The target was the flagellar protein FliT from Burkholderiales.

Target sequence: MNANEVLAMYENLAGLTRQMSEAAKAGDWNEFANLNVEAKVEARSAAAGMPALEGAQRLRKIDLLKQLMANDRAIRDVTEPFDGQLDRALQAH

Starting minibinder: MAKKKIKKKKFSKKEKKLLRALVKENIKIKRQMLSLFEKIAEIIAKSNDDSDDDEKVDKELDKIFMRWIKLLDKSAKVFSKIIKILNS

Backbone model:
């Protein structure tokens, strides 16, 4: 991969994880699963090796990683309460 | 015609056992993903000190990122199984 391809991968993954958080909020688990497959396919590019980035491109990569962290948090905010509710319901029965 | 699905009043003994295992696994995966993000945040903060080799930092970020992707996939699969049991 070259530097532009690495940034495009990160941009696409940030978009896909954002869409996953929206699907989770909507309870659309089929779309969630499809988006997750798309994220796996997108991340496959990294297996070929990724170059070191410099300057503005490195700053953009770091910004996109921060976006991924925020999107992951949004996904967990939906799934974590759900897990807690399930755990309590299982104990009550 | 849309038929209302009434939420399941009870789970079988087998379903409860499986569901508890899946919920436990999902919680463990989420803990691992949090740990990876804490490592990423630490690496990013250190790279601002100008003391680090950028190539070495990026290689480490890439390794943690690939592990995060694998855990995201695993969590999605576990969650799908939970939903399938709830809907069965």
């Amino acid at each position: 991969m070259n530097a532009n391809e690495v940034l495009a991968m990160y941009e696409n993954l940030a978009g896909l994880t954002r869409q996953m958080s929206e699907a989770a909020k909507a309870g659309d688990w089929n779309e969630f699963a499809n988006l997750n497959v798309e994220a796996k396919v997108e991340a496959r590019s990294a297996a070929a090796g990724m170059p070191a980035l410099e300057g503005a491109q490195r700053l953009r990569k770091i910004d996109l990683l921060k976006q991924l962290m925020a999107n992951d948090r949004a996904i967990r905010d939906v799934t974590e309460p759900f897990d807690g509710q399930l755990d309590r319901a299982l104990q009550a029965h | 015609m849309a038929k209302k699905k009434i939420k399941k009043k009870k789970f079988s003994k087998k379903e409860k056992k499986l569901l508890r295992a899946l919920v436990k696994e999902n919680i463990k995966i989420k803990r691992q993903m949090l740990s990876l993000f804490e490592k990423i945040a630490e690496i990013i903060a250190k790279s601002n000190d100008d003391s680090d080799d950028d190539e070495k930092v990026d290689k480490e970020l890439d390794k943690i990122f690939m592990r995060w992707i694998k855990l995201l996939d695993k969590s999605a699969k576990v969650f799908s199984k939970i939903i399938k049991i709830l809907n069965s």

All structures and binding outcomes here were computed, not measured.

Round 1 changed the binder's V to N at position 23, F to M at 65 and F to T at 79. V23 had touched target L86, F65 a patch including target Y10, L13 and L65, and F79 target W29, T79 and F82. In simulations, the variant was predicted to bind about as favorably as the running best, the starting design, which stayed. N23 kept its contact, M65 reached only target Y10 and L65, and binder T79 had no stable partner. The contacts did not explain why these losses were tolerated.

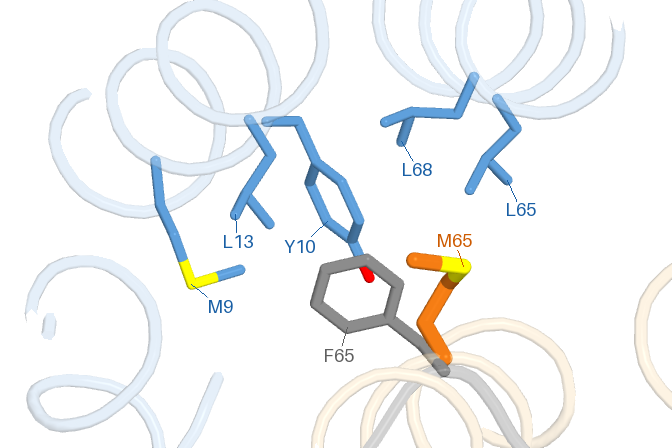
F to M at position 65, old side chain gray and new orange, with target M9, Y10, L13, L65 and L68 in blue. Here and below, any dashes link polar atoms that lie close in one sampled model; some don't hold up in repeat predictions, and the text doesn't count them.

Round 2 tried D to E at position 54, D to S at 62 and L to K at 72. D54 had grazed target R58, D62 had engaged target Y10, M50 and K61, and L72 target M20. The modelled variant seemed to bind about as strongly as the running best and was set aside. S62 hydrogen-bonded to target K61, and K72 still met target M20. E54 took over binder D58's salt bridge to target R58, perhaps an even trade.

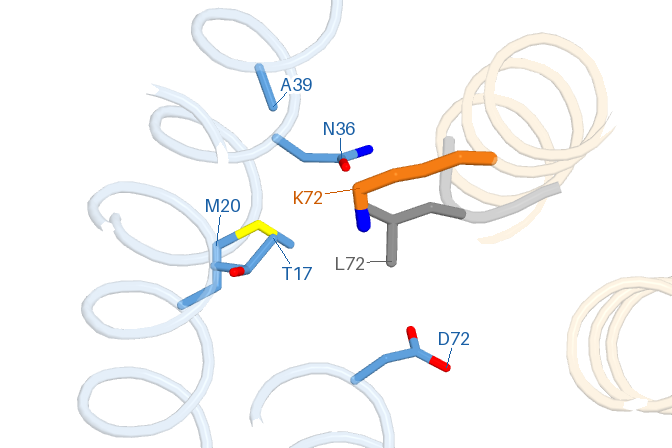
L to K at position 72, with target T17, M20, N36, A39 and D72.

Round 3 made L to V at position 19, D to K at 58 and F to L at 65. L19 had touched target L90, D58 had paired with target R58 and K61, and F65 had covered the patch around target Y10. Predicted recognition was far poorer than in the running best, and the edits were dropped. No reliable pose emerged. Repulsion between the new lysine and the target's positive pair was a plausible cause, though not isolated.

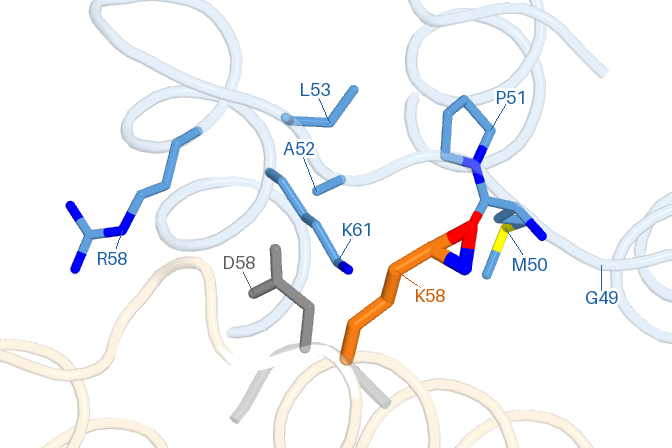
D to K at position 58, with target A52, L53, R58 and K61.

Round 4 introduced F to K at position 37, F to L at 79 and L to V at 86. F37 had rested on target L68, M69 and D72, while F79 and binder L86 both met target F82. Against the running best, the computed outcome was a wash, and nothing was kept. L79 retained target W29 and F82, and V86 only brushed target L86. A salt bridge from K37 to target D72 may have offset the lost packing.

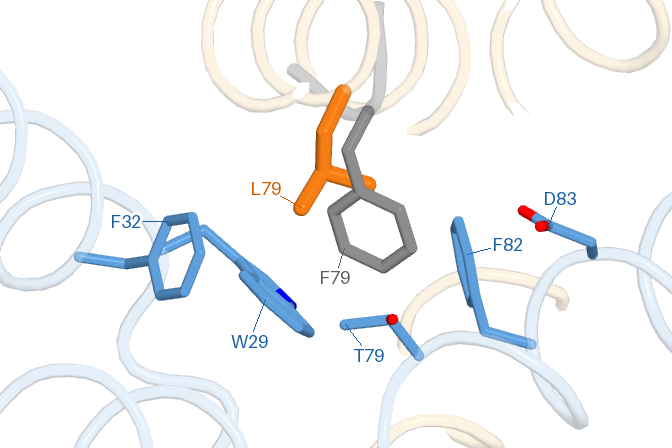
F to L at position 79, with target W29, F32, T79 and F82.

Round 5 changed M to Q at position 1 and D to E at 73. M1 had no lasting contact, and D73, in helix 3, had a salt bridge to target K40. Predicted affinity increased, and the variant became the running best. Q1 stayed free, while E73 lay against target K40 and paired with target R44. The longer acid's reach probably explained the gain.

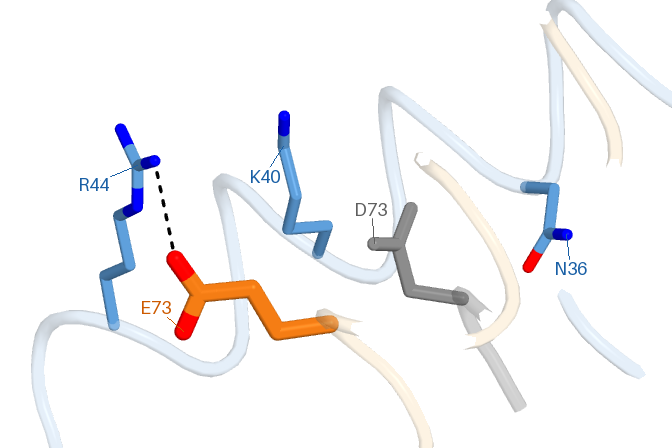
D to E at position 73, with target N36, K40 and R44.

Round 6 combined N to H at position 26, V to T at 57 and S to A at 75. N26 had hydrogen-bonded to target D83, while V57 and S75 had grazed target R58 and N36, respectively. The modelled complex was likely tighter than with the running best, and all three edits were carried forward. H26 kept the bond and added packing, T57 hydrogen-bonded to target R58, and A75 had no partner. Either the ring or the new hydroxyl could have helped.

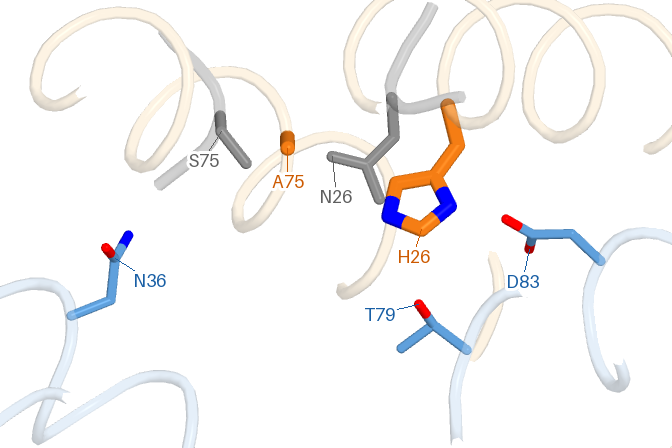
N to H at position 26 and S to A at 75, with target N36, T79 and D83.

Round 7 tested K to N at position 3, H to R at 26 and A to Q at 41. H26 had held target D83, K3 had brushed target Q85, and A41 target M69. In simulations, the variant was predicted to bind less favorably than the running best and was discarded. N3 remained marginal, R26 bonded to target T79 and D83, and Q41 pressed on target M69. Packing lost by binder A2 and I83 may have outweighed these additions.

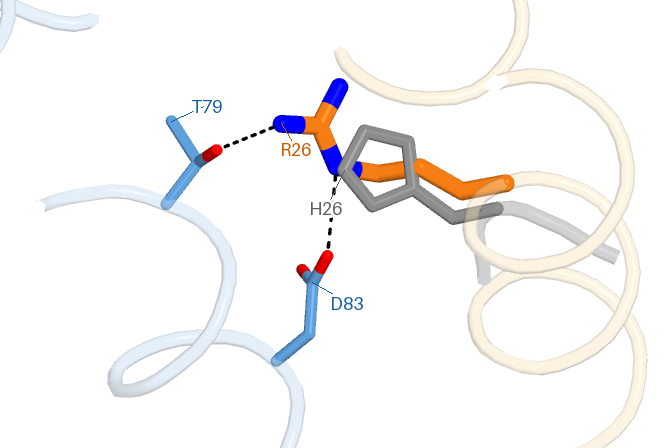
H to R at position 26, with target T79 and D83.

Round 8 made I to Y at position 6, S to A at 47 and I to V at 82. I6 had rested on target L86 and A89, S47 had hydrogen-bonded to target R58, and I82 had skimmed target F82 and L86. The modelled variant seemed to bind less strongly than the running best, which stayed. Y6 lost contact, A47 lacked the bonding hydroxyl, and V82 changed little. Tyrosine may have been too bulky there.

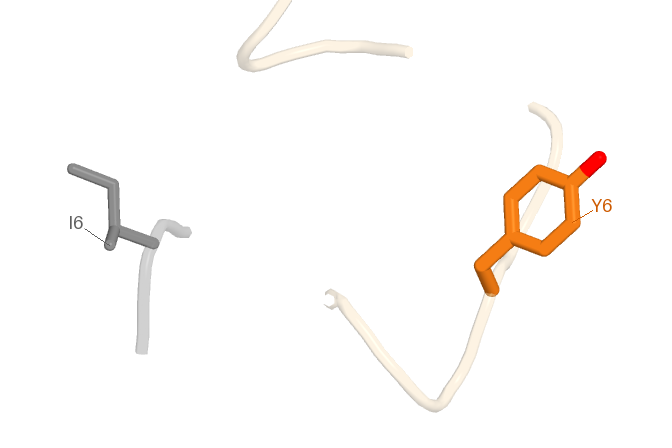
I to Y at position 6, with the old binder laid onto the new pose and no target residue near enough to draw.

Round 9 changed K to P at position 3, K to E at 4 and K to R at 30. K3 had grazed target Q85, K4 was free, and K30 had paired with target D72 near the like charge of target R76. Predicted recognition improved over the running best, and this variant replaced it. P3 settled against target F82 and Q85, E4 stayed free, and R30 kept the salt bridge while reaching target I75. Added packing at either site was a likely contributor.

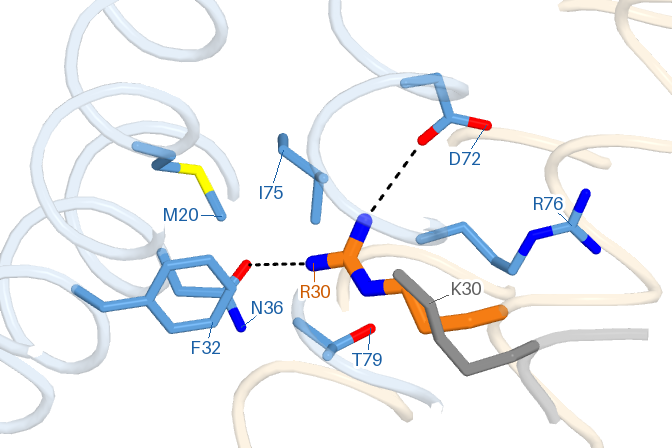
K to R at position 30, with target D72, I75, R76 and T79.

Round 10 tried L to V at position 34 and D to T at 54. L34 had touched target D72 and R73, and D54 had paired with target R58. The computed outcome was a wash, leaving the running best in place. V34 shifted its packing to target D72 and R76. T54 lost the salt bridge, perhaps affordably because binder D58 supplied another.

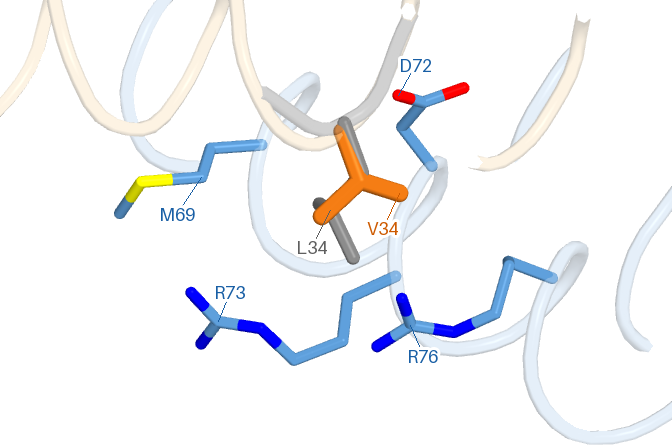
L to V at position 34, with target M69, D72, R73 and R76.

Round 11 made L to V at both positions 19 and 34. L19 had lain against target L86 and L90, and L34 against target R73. Predicted affinity held, and neither edit was adopted. V19 kept both partners and V34 shifted as before, suggesting that smaller hydrophobic side chains sufficed.

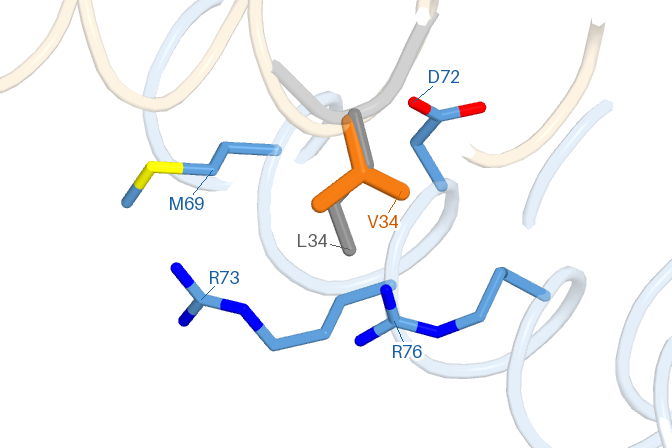
L to V at position 34, beside target M69, D72, R73 and R76.

Round 12 introduced R to S at position 30 and D to E at 62. R30 had a salt bridge to target D72, and D62 one to target K61. The complex was predicted to be far looser than with the running best, and the edits were dropped. S30 hydrogen-bonded to target R76 and E62 touched target M50, but both bridges vanished. Since round 2 had tolerated serine at 62, losing R30 was the stronger suspect, although the longer E62 might also have fitted poorly.

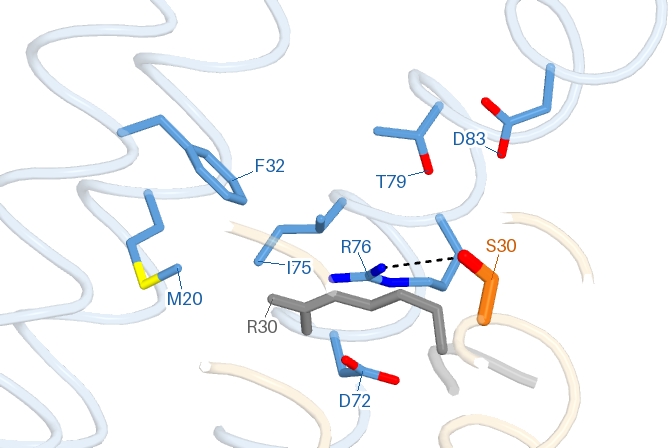
R to S at position 30, with target D72, I75, R76 and T79.

Round 13 combined V to I at position 23, I to T at 27 and D to T at 54. V23 had touched target D83, L86 and D87, I27 target E80 and D83, and D54 target R58. In simulations, the variant was predicted to bind about as favorably as the running best and was not kept. I23 retained its partners, and a hydrogen bond from T27 to target D83 possibly balanced the salt bridge lost at 54.

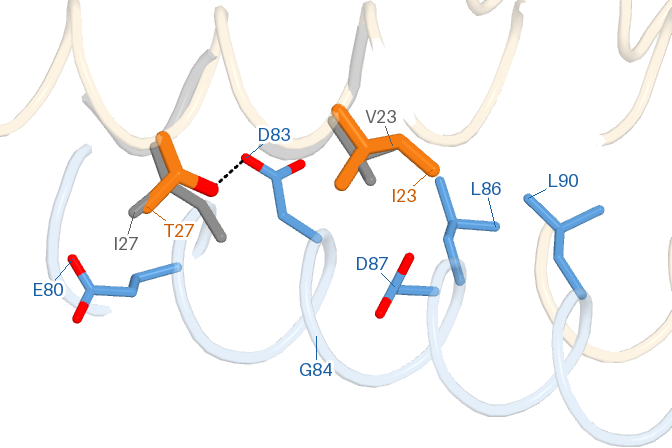
V to I at position 23 and I to T at 27, with target E80, D83, L86 and D87.

Round 14 tested I to L at position 6 with L to V at 19 and 34. I6 had touched target L86, A89 and L90, L19 the same two leucines, and L34 target R73. The modelled variant seemed to bind about as strongly as the running best, which stayed. L6 kept both target leucines, V19 kept target L90, and V34 again met target D72 and R76. Apparently enough hydrophobic cover remained.

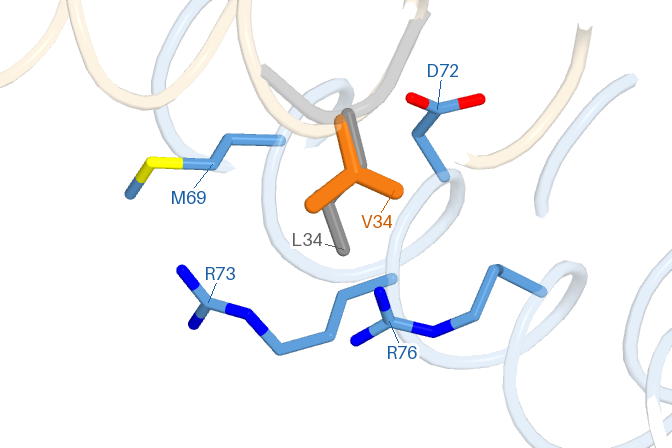
L to V at position 34, shown with target M69, D72, R73 and R76.

Round 15 changed A to S at position 2, I to V at 44 and F to R at 65. A2 had touched target F82, I44 target I62, and F65 target M9, Y10 and L65. Predicted recognition was poorer than in the running best, and the variant was discarded. S2 disengaged, V44 kept its partner, and R65 hydrogen-bonded to target Y10 and met target M50. A charge probably suited this greasy patch less than phenylalanine or methionine had.

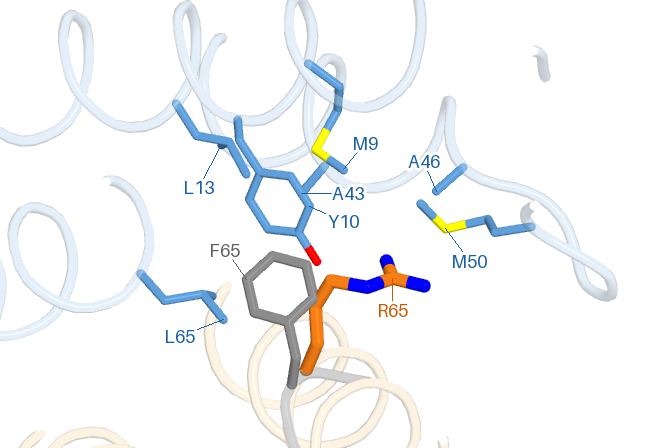
F to R at position 65, with target M9, Y10, M50 and L65.

Round 16 made M to W at position 33, E to Q at 38 and D to S at 58. M33 had grazed target D72, while E38 and D58 had paired with target R73 and R58, respectively. Predicted affinity decreased, so the running best stood. W33 hydrogen-bonded to target D72 and S58 to target K61, and Q38 lost contact. The new bonds apparently could not replace the salt bridges.

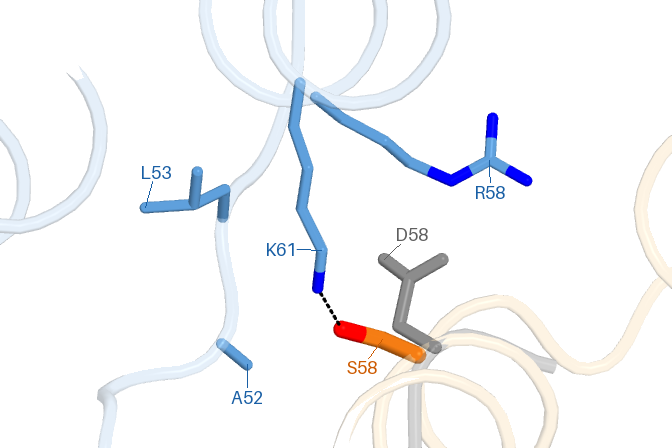
D to S at position 58, with target A52, L53, R58 and K61.

The best design overall came from round 9, carried the edits of rounds 5, 6 and 9, and was predicted to bind far better than the start.

Final sequence: QAPEKIKKKKFSKKEKKLLRALVKEHIKIRRQMLSLFEKIAEIIAKSNDDSDDDEKTDKELDKIFMRWIKLLEKAAKVFSKIIKILNS

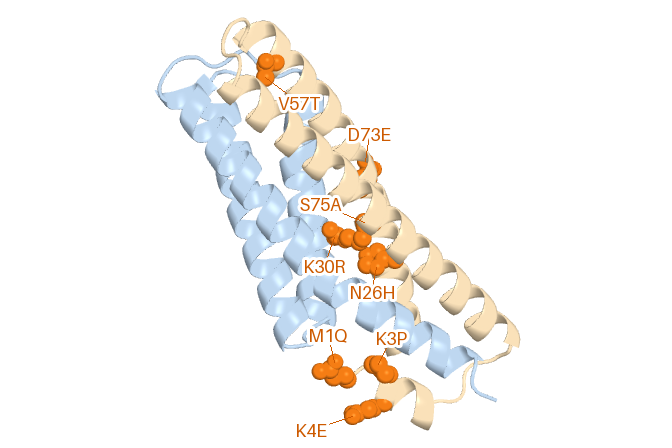
The final complex, with the target pale blue, the binder pale orange and side chains that differ from the start as orange spheres.

The predictions favored a binder that matched the target's charges: acids at 38, 58 and 73 facing target R73, R58 and R44, aspartate at 62 facing target K61, and arginine at 30 facing target D72. They also favored histidine at 26 against target D83, threonine at 57 and proline at 3. Nonpolar side chains suited position 65, by target Y10 and L65, and aliphatic ones suited 6 and 19, by target L86 and L90. Positions 23, 34, 54 and 79 were tolerant. Because edits always came in groups, the things to avoid remained inferences: positive charge at 26, 58 or 65, tyrosine at 6, serine at 30 together with glutamate at 62, and removal of the acids at 38 and 58.